Q: Which part of the target, the peptide chaperone PqqD from Pseudomonadota, does this nanobody cover? Numbering simply runs along each chain as shown.

Target: MIDDSVPCLPRGTRLHHDRVRDTMVLLVPERALLLDETGNAILREVDGRSTVNTIAARLAERYGAPEAAVMSDVRDFLGGLVAQRLVDYR

Starting binder: QVQLVESGGGLVQVGGSLRLSCVVSGSFFWFHAVGWYRQAPGKRREMVADITSRGTTNYAGSVKGRFTISRDNAKKTSYLQMNNVKPEDTGVYYCRLDPSSGYWGQGTQVTVSS

This is the structural model for those sequences.
Amino acid sequence: MIDDSVPCLPRGTRLHHDRVRDTMVLLVPERALLLDETGNAILREVDGRSTVNTIAARLAERYGAPEAAVMSDVRDFLGGLVAQRLVDYR
Amino acid sequence: QVQLVESGGGLVQVGGSLRLSCVVSGSFFWFHAVGWYRQAPGKRREMVADITSRGTTNYAGSVKGRFTISRDNAKKTSYLQMNNVKPEDTGVYYCRLDPSSGYWGQGTQVTVSS
Repeated sequence: MIDDSVPCLPRGTRLHHDRVRDTMVLLVPERALLLDETGNAILREVDGRSTVNTIAARLAERYGAPEAAVMSDVRDFLGGLVAQRLVDYR
Repeated sequence: QVQLVESGGGLVQVGGSLRLSCVVSGSFFWFHAVGWYRQAPGKRREMVADITSRGTTNYAGSVKGRFTISRDNAKKTSYLQMNNVKPEDTGVYYCRLDPSSGYWGQGTQVTVSS
């Protein structure tokens, strides 16, 4: 199941603080993707070893939110990035 | 897409109480702060109260001690409890998510009568 998968940033992809725009971007070899605050919060938890379940649980505790709601939002966000080949599952 | 619907407004007597609700549809409610604002005719929209994702509250001086903001992350809802209302509390009340706000709903009218 995707919930037990470990999201990771592919080789050559990283989070970067764009000092000019004062915002976070996801850098890939040929472009930068601007992140809003929610994307930043989720991607900061993507460490290549935590499962989607673990990431969602961690965020749910941090924000005092129901784990199911956070899980749904995290799954949808990461799924969109996987579809764009900006995140992989292991 | 995100949609915010305010409700609970109406006619209330001076000194009375009223509870407003803001129901949010869409993703990531748990991440955002919620702000309540109001606008009287001929005046600019002003902040009334806000609440962070973790529950820390802030109030405009004119309502401190009389209004209470709260949130229920499971229901994606914020509440504004208005107690001891005054004529100057009359106006249209709006909620908004921060930091991603750029959208205002239709608001809910509160009219304080003596």

A: It covers a mostly greasy patch with acidic edges. The target's T38, I42, L59, Y63, V70 and F77 lie on helices, beside a short loop, G64 to P66. E37, D73 and D76 supply negative charge. The binder's first CDR loop does most of the covering, with F28, W30 and F31, while R54 in the second loop reaches the backbone of the target's E61 and R62. Structures and binding outcomes alike are computed here: plausible, but never measured.

Q: Trial 1 makes two replacements, F28K and R54W. In the parent, F28 lies against the target's T38, I42 and D73, and its backbone hydrogen-bonds to D73. R54's side chain hydrogen-bonds to the backbone of E61 and R62 and rests on R62 and Y63. Can the F28K, R54W variant out-bind the parent?

A: No, it is predicted to fall short, so the parent stays. The model gives no reliable placement for either new side chain. A likely reason is that lysine gives up the aromatic surface that F28 offers I42, though R54W may share the blame.

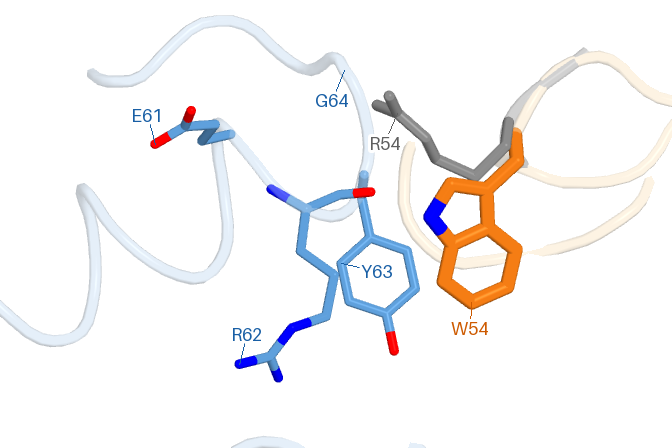
Close-up of R54W laid onto the earlier pose, with the old side chain gray, the new one orange and the target's E61, R62, Y63 and G64 blue. Dashes in these pictures mark polar contacts in a single prediction; the text counts only contacts that most of the models share.

Q: Trial 2 pairs W30Q with R54L. W30, in the first loop, packs against the target's L59, Y63, A65 and V70 and hydrogen-bonds to D73; R54 has the contacts already described. Will this let the binder engage the target more strongly?

A: No, less strongly, by prediction, and the parent is kept. The new contacts can't be read with confidence. Glutamine is smaller and more polar than tryptophan, which probably suits that greasy pocket poorly, but the two replacements aren't separated.

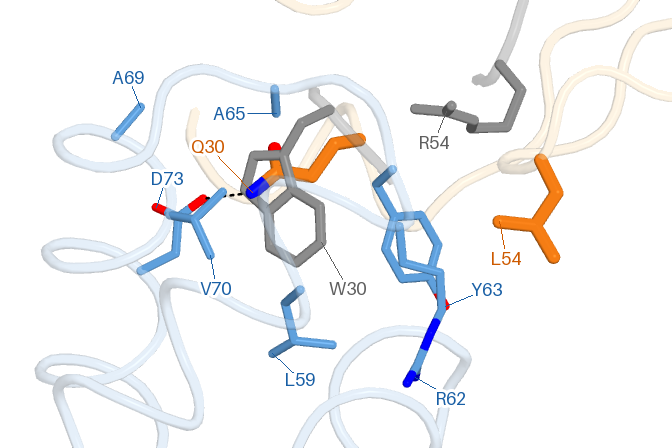
Close-up of W30Q and R54L with the target's L59, R62, Y63, A65, A69, V70 and D73.

Q: Trial 3 joins F28L to P99F. F28 touches T38, I42 and D73; P99, in the third CDR loop, packs on the target's E37. Does this pair give the target a stronger partner than the parent?

A: No, a weaker one is expected, and the parent remains. Neither new residue has a dependable modelled position. Leucine keeps the greasy character of F28 but loses its aromatic ring, which may matter here; what P99F contributes is unclear.

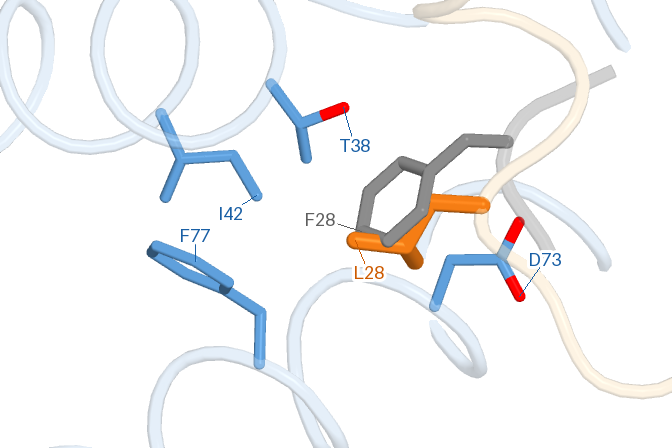
Close-up of F28L with the target's T38, I42, D73 and F77.

Q: Trial 4 combines S27G and R54T. S27, in the first loop, hydrogen-bonds to the target's D73, and R54 holds the backbone of E61 and R62. Is the pair likely to make the binder stickier toward the target?

A: No, it is likely less sticky, so neither replacement is carried forward. The new contacts are too uncertain to describe. Glycine has no side chain to offer D73, and threonine is shorter than arginine and uncharged; either loss could plausibly contribute.

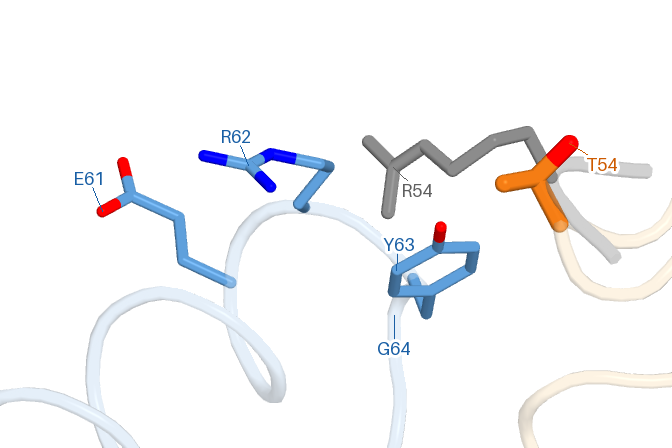
Close-up of R54T with the target's E61, R62, Y63 and G64.

Q: Trial 5 tries S27K with F31M. S27 hydrogen-bonds to D73, while F31, in the same loop, packs on the target's E37, T38, A41 and Y63. Is this likely to hurt the interaction?

A: No, it should actually help, and both replacements enter the parent. K27 now lies against D73 and D76 and forms a salt bridge with D76. M31 keeps T38 and Y63 but loses E37 and A41. The likeliest gain is lysine's positive charge meeting an acidic edge, though F31M isn't tested apart from it.

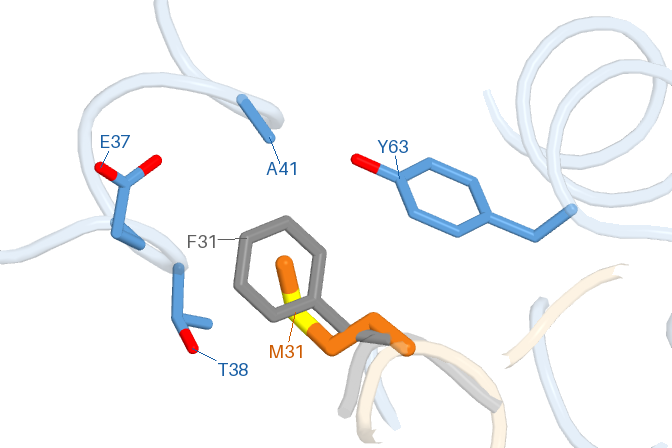
Close-up of F31M with the target's E37, T38, A41 and Y63.

Q: Trial 6 puts F28L and R54P into the new parent. There F28 touches T38, I42, D73 and now F77, with its backbone still bonded to D73. R54 hydrogen-bonds to the backbone of R62 and packs on R62 and Y63. Can this variant out-bind the parent?

A: No, it is predicted to fall far short, and the parent is unchanged. Neither new side chain is placed reliably. Proline's side chain cannot make R54's hydrogen bond, a probable part of the loss, but F28L changes at the same time.

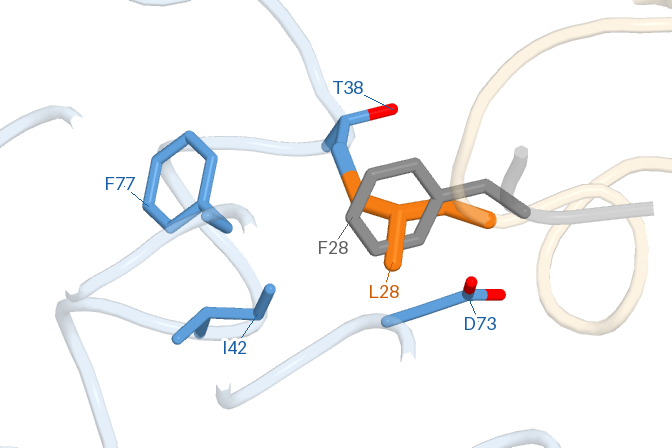
Close-up of F28L with the target's T38, I42, D73 and F77.

Q: Trial 7 makes K27R and F28V. K27 has its salt bridge to D76 and also touches D73; F28 sits against T38, I42, D73 and F77. Will the binder engage the target more strongly?

A: No, much less strongly, according to the prediction, and the parent stands. The modelled contacts are not trustworthy enough to list. Arginine keeps the positive charge, whereas valine is much smaller than phenylalanine and has no ring, so lost greasy surface is a reasonable suspicion, not a proven cause.

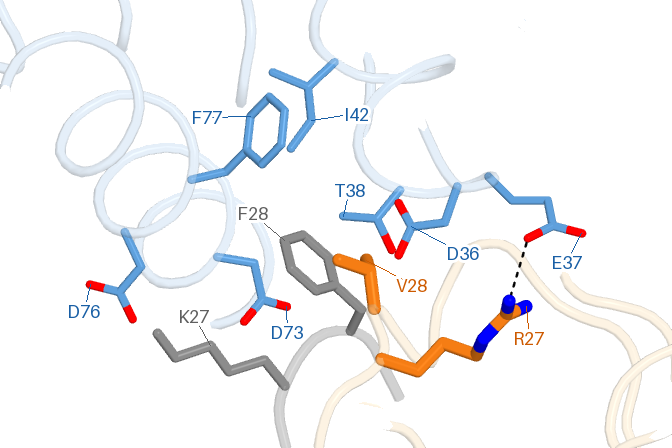
Close-up of K27R and F28V with the target's D36, E37, T38, I42, D73, D76 and F77.

Q: Trial 8 brings F28W and M31T together. F28 has the same four neighbours, and M31 packs on the target's T38 and Y63. Would this be a stronger partner for the target than the parent?

A: No, a far weaker one is predicted, so the parent carries on. The pose of both new residues is unclear. Threonine is shorter and more polar than methionine and may cover Y63 less well, but the bulkier tryptophan could equally be at fault.

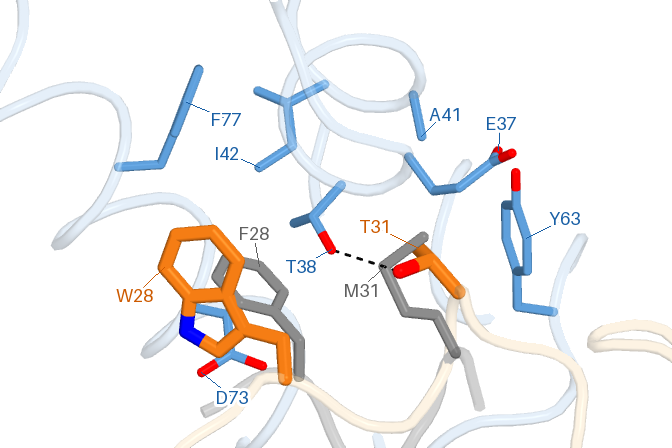
Close-up of F28W and M31T with the target's E37, T38, A41, I42, Y63, D73 and F77.

Q: Trial 9 trims two side chains, M31G and S53A. M31 packs on T38 and Y63; S53, in the second CDR loop, only grazes Y63. Is the binder likely to become stickier?

A: No, its stickiness is likely unchanged, and the parent is retained. G31 makes only faint contact with E37, T38 and Y63, while A53 now packs on Y63. Elsewhere, W30 gains I42 as F28 loses it, and the binder's A74 meets P66. These small gains may offset the lost methionine.

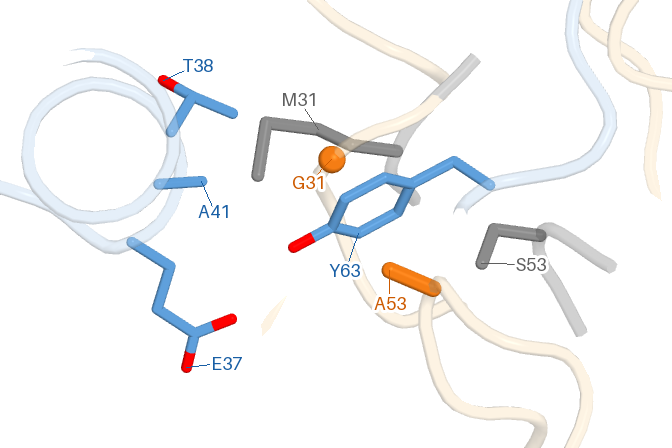
Close-up of M31G and S53A with the target's E37, T38, A41 and Y63.

Q: Trial 10 pairs F28W with S53T. F28 packs on T38, I42, D73 and F77, and S53 has its slight touch on Y63. Is this likely to hurt the interaction with the target?

A: Yes, it likely hurts it, and the parent holds. Yet W28 keeps every contact F28 had, including the backbone hydrogen bond; T53 lightly touches Y63 and G64, and R54 gains a bond to the backbone of E61. The contacts don't explain the predicted loss.

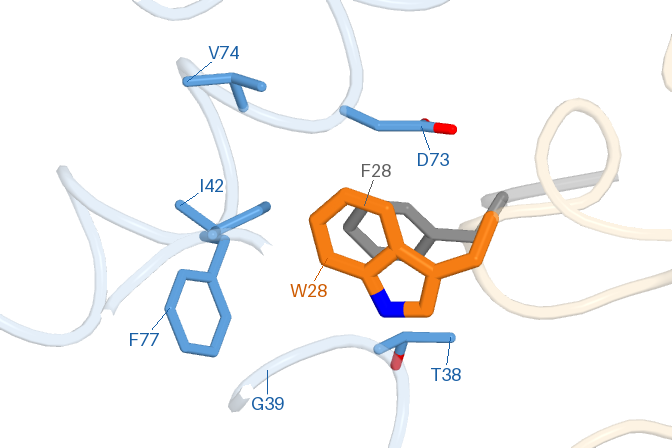
Close-up of F28W with the target's T38, G39, I42, D73, V74 and F77.

Q: Trial 11 changes two neighbouring aromatics, F28W and W30Y. F28's contacts are as before; W30 packs on L59, Y63, A65, V70 and D73 and hydrogen-bonds to D73. Can the variant out-bind the parent?

A: No, it falls short in the prediction, leaving the parent in place. W28 adds V74 to its old contacts. Y30 keeps the bond to D73 and still packs on Y63, A65 and V70, but no longer reaches L59. Tyrosine's smaller ring system may fill the pocket less well, though F28W is again a partner.

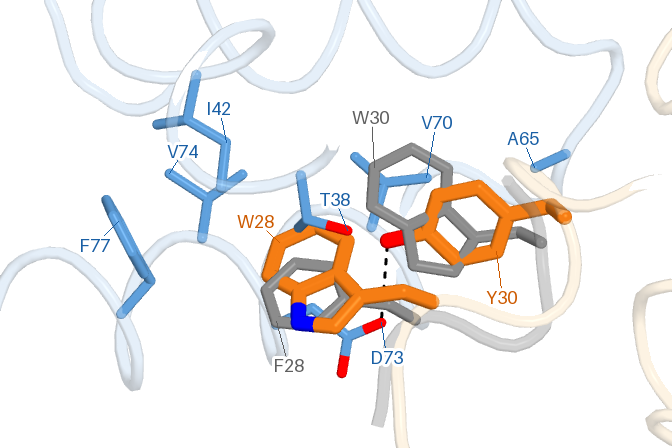
Close-up of F28W and W30Y with the target's T38, I42, A65, V70, D73, V74 and F77.

Q: Trial 12 makes H32F and A33P, at the end of the first loop. Neither old residue has a lasting contact with the target. Will the binder engage the target more strongly?

A: Yes, more strongly, by prediction, and both replacements join the parent. F32 now packs on the target's E37, while P33 still touches nothing consistently. The new aromatic contact is a plausible source of the gain, but A33P can't be ruled out.

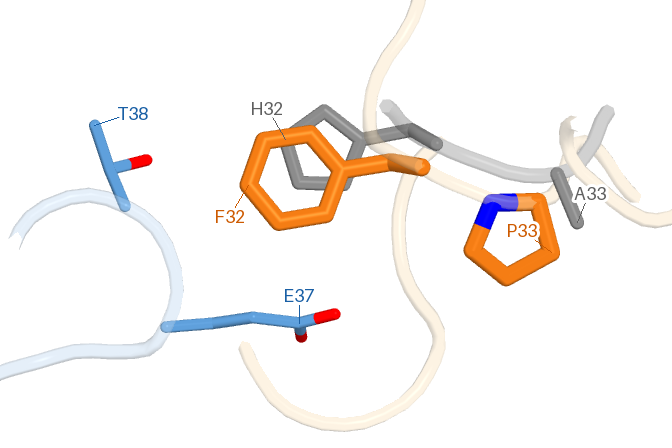
Close-up of H32F and A33P with the target's E37 and T38.

Q: Trial 13 replaces K27 with the original serine and adds W30F. K27 bridges to D76 and touches D73; W30 packs on L59, Y63, A65 and V70 and bonds to D73. Does the target get a stronger partner?

A: No, a much weaker one is expected, and the parent keeps both K27 and W30. The new side chains have no firm modelled position. Serine lacks the charge for a salt bridge, and phenylalanine is smaller than tryptophan and has no hydrogen-bonding group; the shares of the loss are unknown.

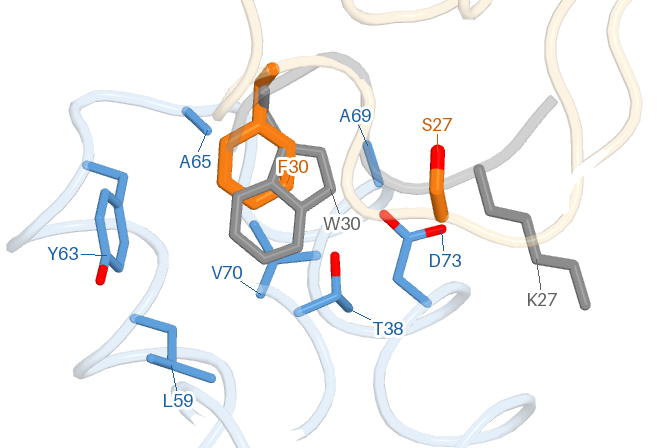
Close-up of K27S and W30F with the target's T38, L59, Y63, A65, A69, V70 and D73.

Q: Trial 14 moves to the third loop with P99T and S101R. In the current parent, neither P99 nor S101 holds a steady contact with the target. Is this likely to make the binder stickier?

A: Yes, likely stickier, and both replacements are carried forward. T99 only brushes E37, and R101 makes no steady contact. Between them, however, the unchanged S100 now hydrogen-bonds to E37 through both its backbone and its side chain. Those polar contacts with an acidic residue probably help, whichever replacement allows them.

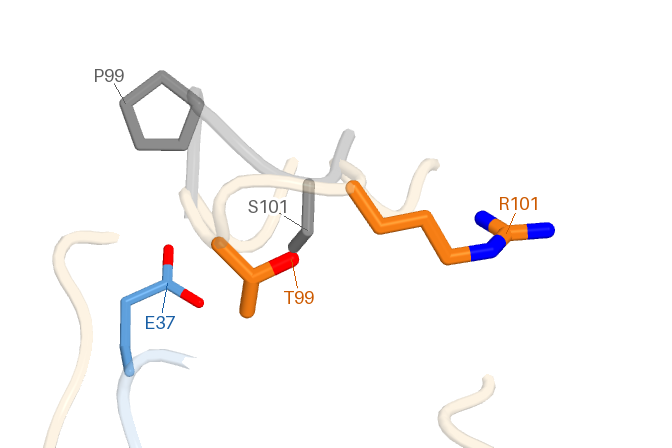
Close-up of P99T and S101R, with the old binder laid onto the new pose, beside the target's E37.

Q: Trial 15 tests R54Y with S100G. R54 hydrogen-bonds to the backbone of E61 and R62 and packs on Y63; S100 has its two hydrogen bonds to E37. Is this likely to hurt the interaction?

A: Yes, it likely hurts it, so the parent stays. Y54 packs on R62 and Y63 but makes no backbone hydrogen bond, and G100 barely meets E37. The binder's N73, in the framework, shifts from P66 to A65. Lost hydrogen bonding at both sites is the likely reason.

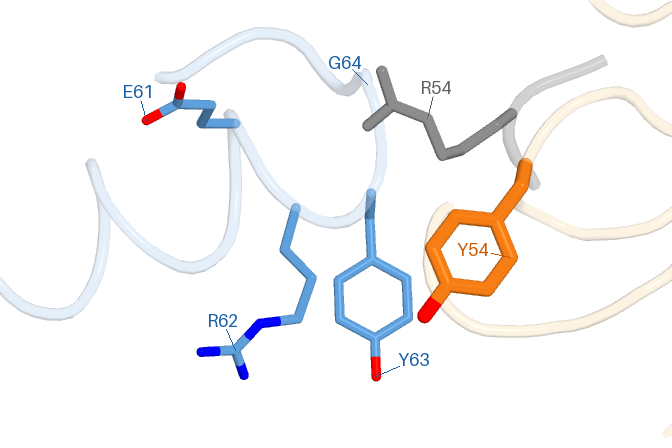
Close-up of R54Y with the target's E61, R62, Y63 and G64.

Q: Trial 16 makes F28L and R54L together. F28 still packs on T38, I42, D73 and F77, and R54 still holds the backbone of E61 and R62. Can this variant out-bind the parent?

A: No, it is predicted to fall far short, and the parent is kept. The new contacts can't be resolved. Leucine has no ring to match F28 and no polar group to match R54, so both anchors are probably weakened.

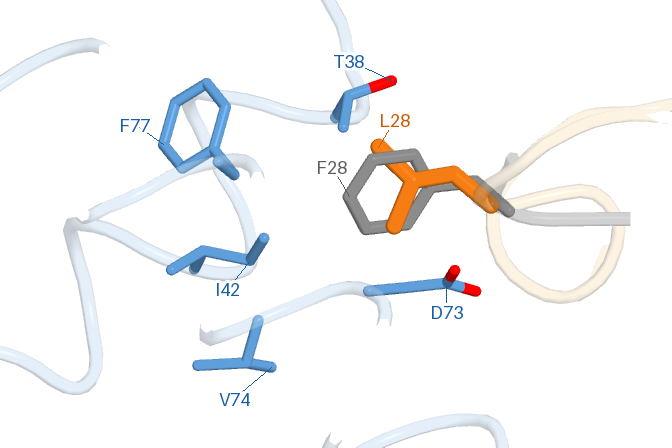
Close-up of F28L with the target's T38, I42, D73, V74 and F77.

Q: Which design is the overall best?

A: The parent from trial 14, carrying S27K, F31M, H32F, A33P, P99T and S101R. It is predicted to bind far better than the start, with moderate confidence in its modelled interface.

Final binder: QVQLVESGGGLVQVGGSLRLSCVVSGKFFWMFPVGWYRQAPGKRREMVADITSRGTTNYAGSVKGRFTISRDNAKKTSYLQMNNVKPEDTGVYYCRLDTSRGYWGQGTQVTVSS

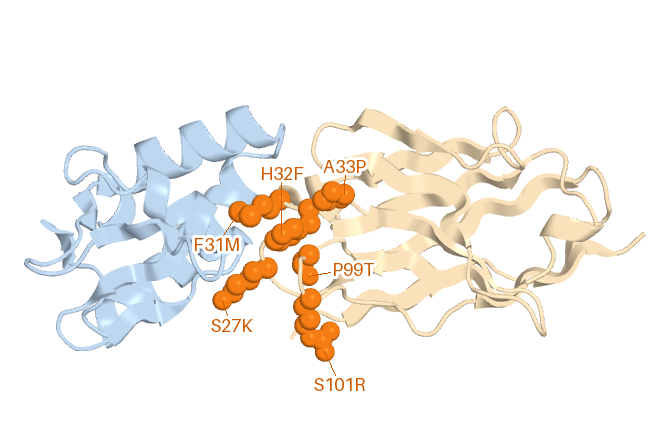
The whole final complex, with the target pale blue, the binder pale orange and the side chains that differ from the start shown as orange spheres.

Q: So what does this target want from a binder?

A: The predictions favor a large aromatic core with polar anchors around it. Position 28 favors phenylalanine: lysine, leucine, valine and tryptophan all appear in weaker variants, though always with a second replacement. Position 30 favors tryptophan over glutamine, tyrosine or phenylalanine, with the same caveat. At 27, lysine suits the acidic D73 and D76; arginine was tried only alongside F28V, so it remains open. At 54, keep arginine, whose side chain reaches the backbone of E61 and R62; tryptophan, leucine, threonine, proline and tyrosine all come with losses.

Near E37, the predictions favor phenylalanine at 32 and serine at 100, with threonine at 99 and arginine at 101 as an untangled pair. Position 31 is less clear: methionine does well, and glycine ties when paired with S53A. Above all, avoid shrinking the aromatic core or giving up the charged and hydrogen-bonding anchors, and remember that good contacts alone, as with F28W and S53T, don't guarantee a better prediction.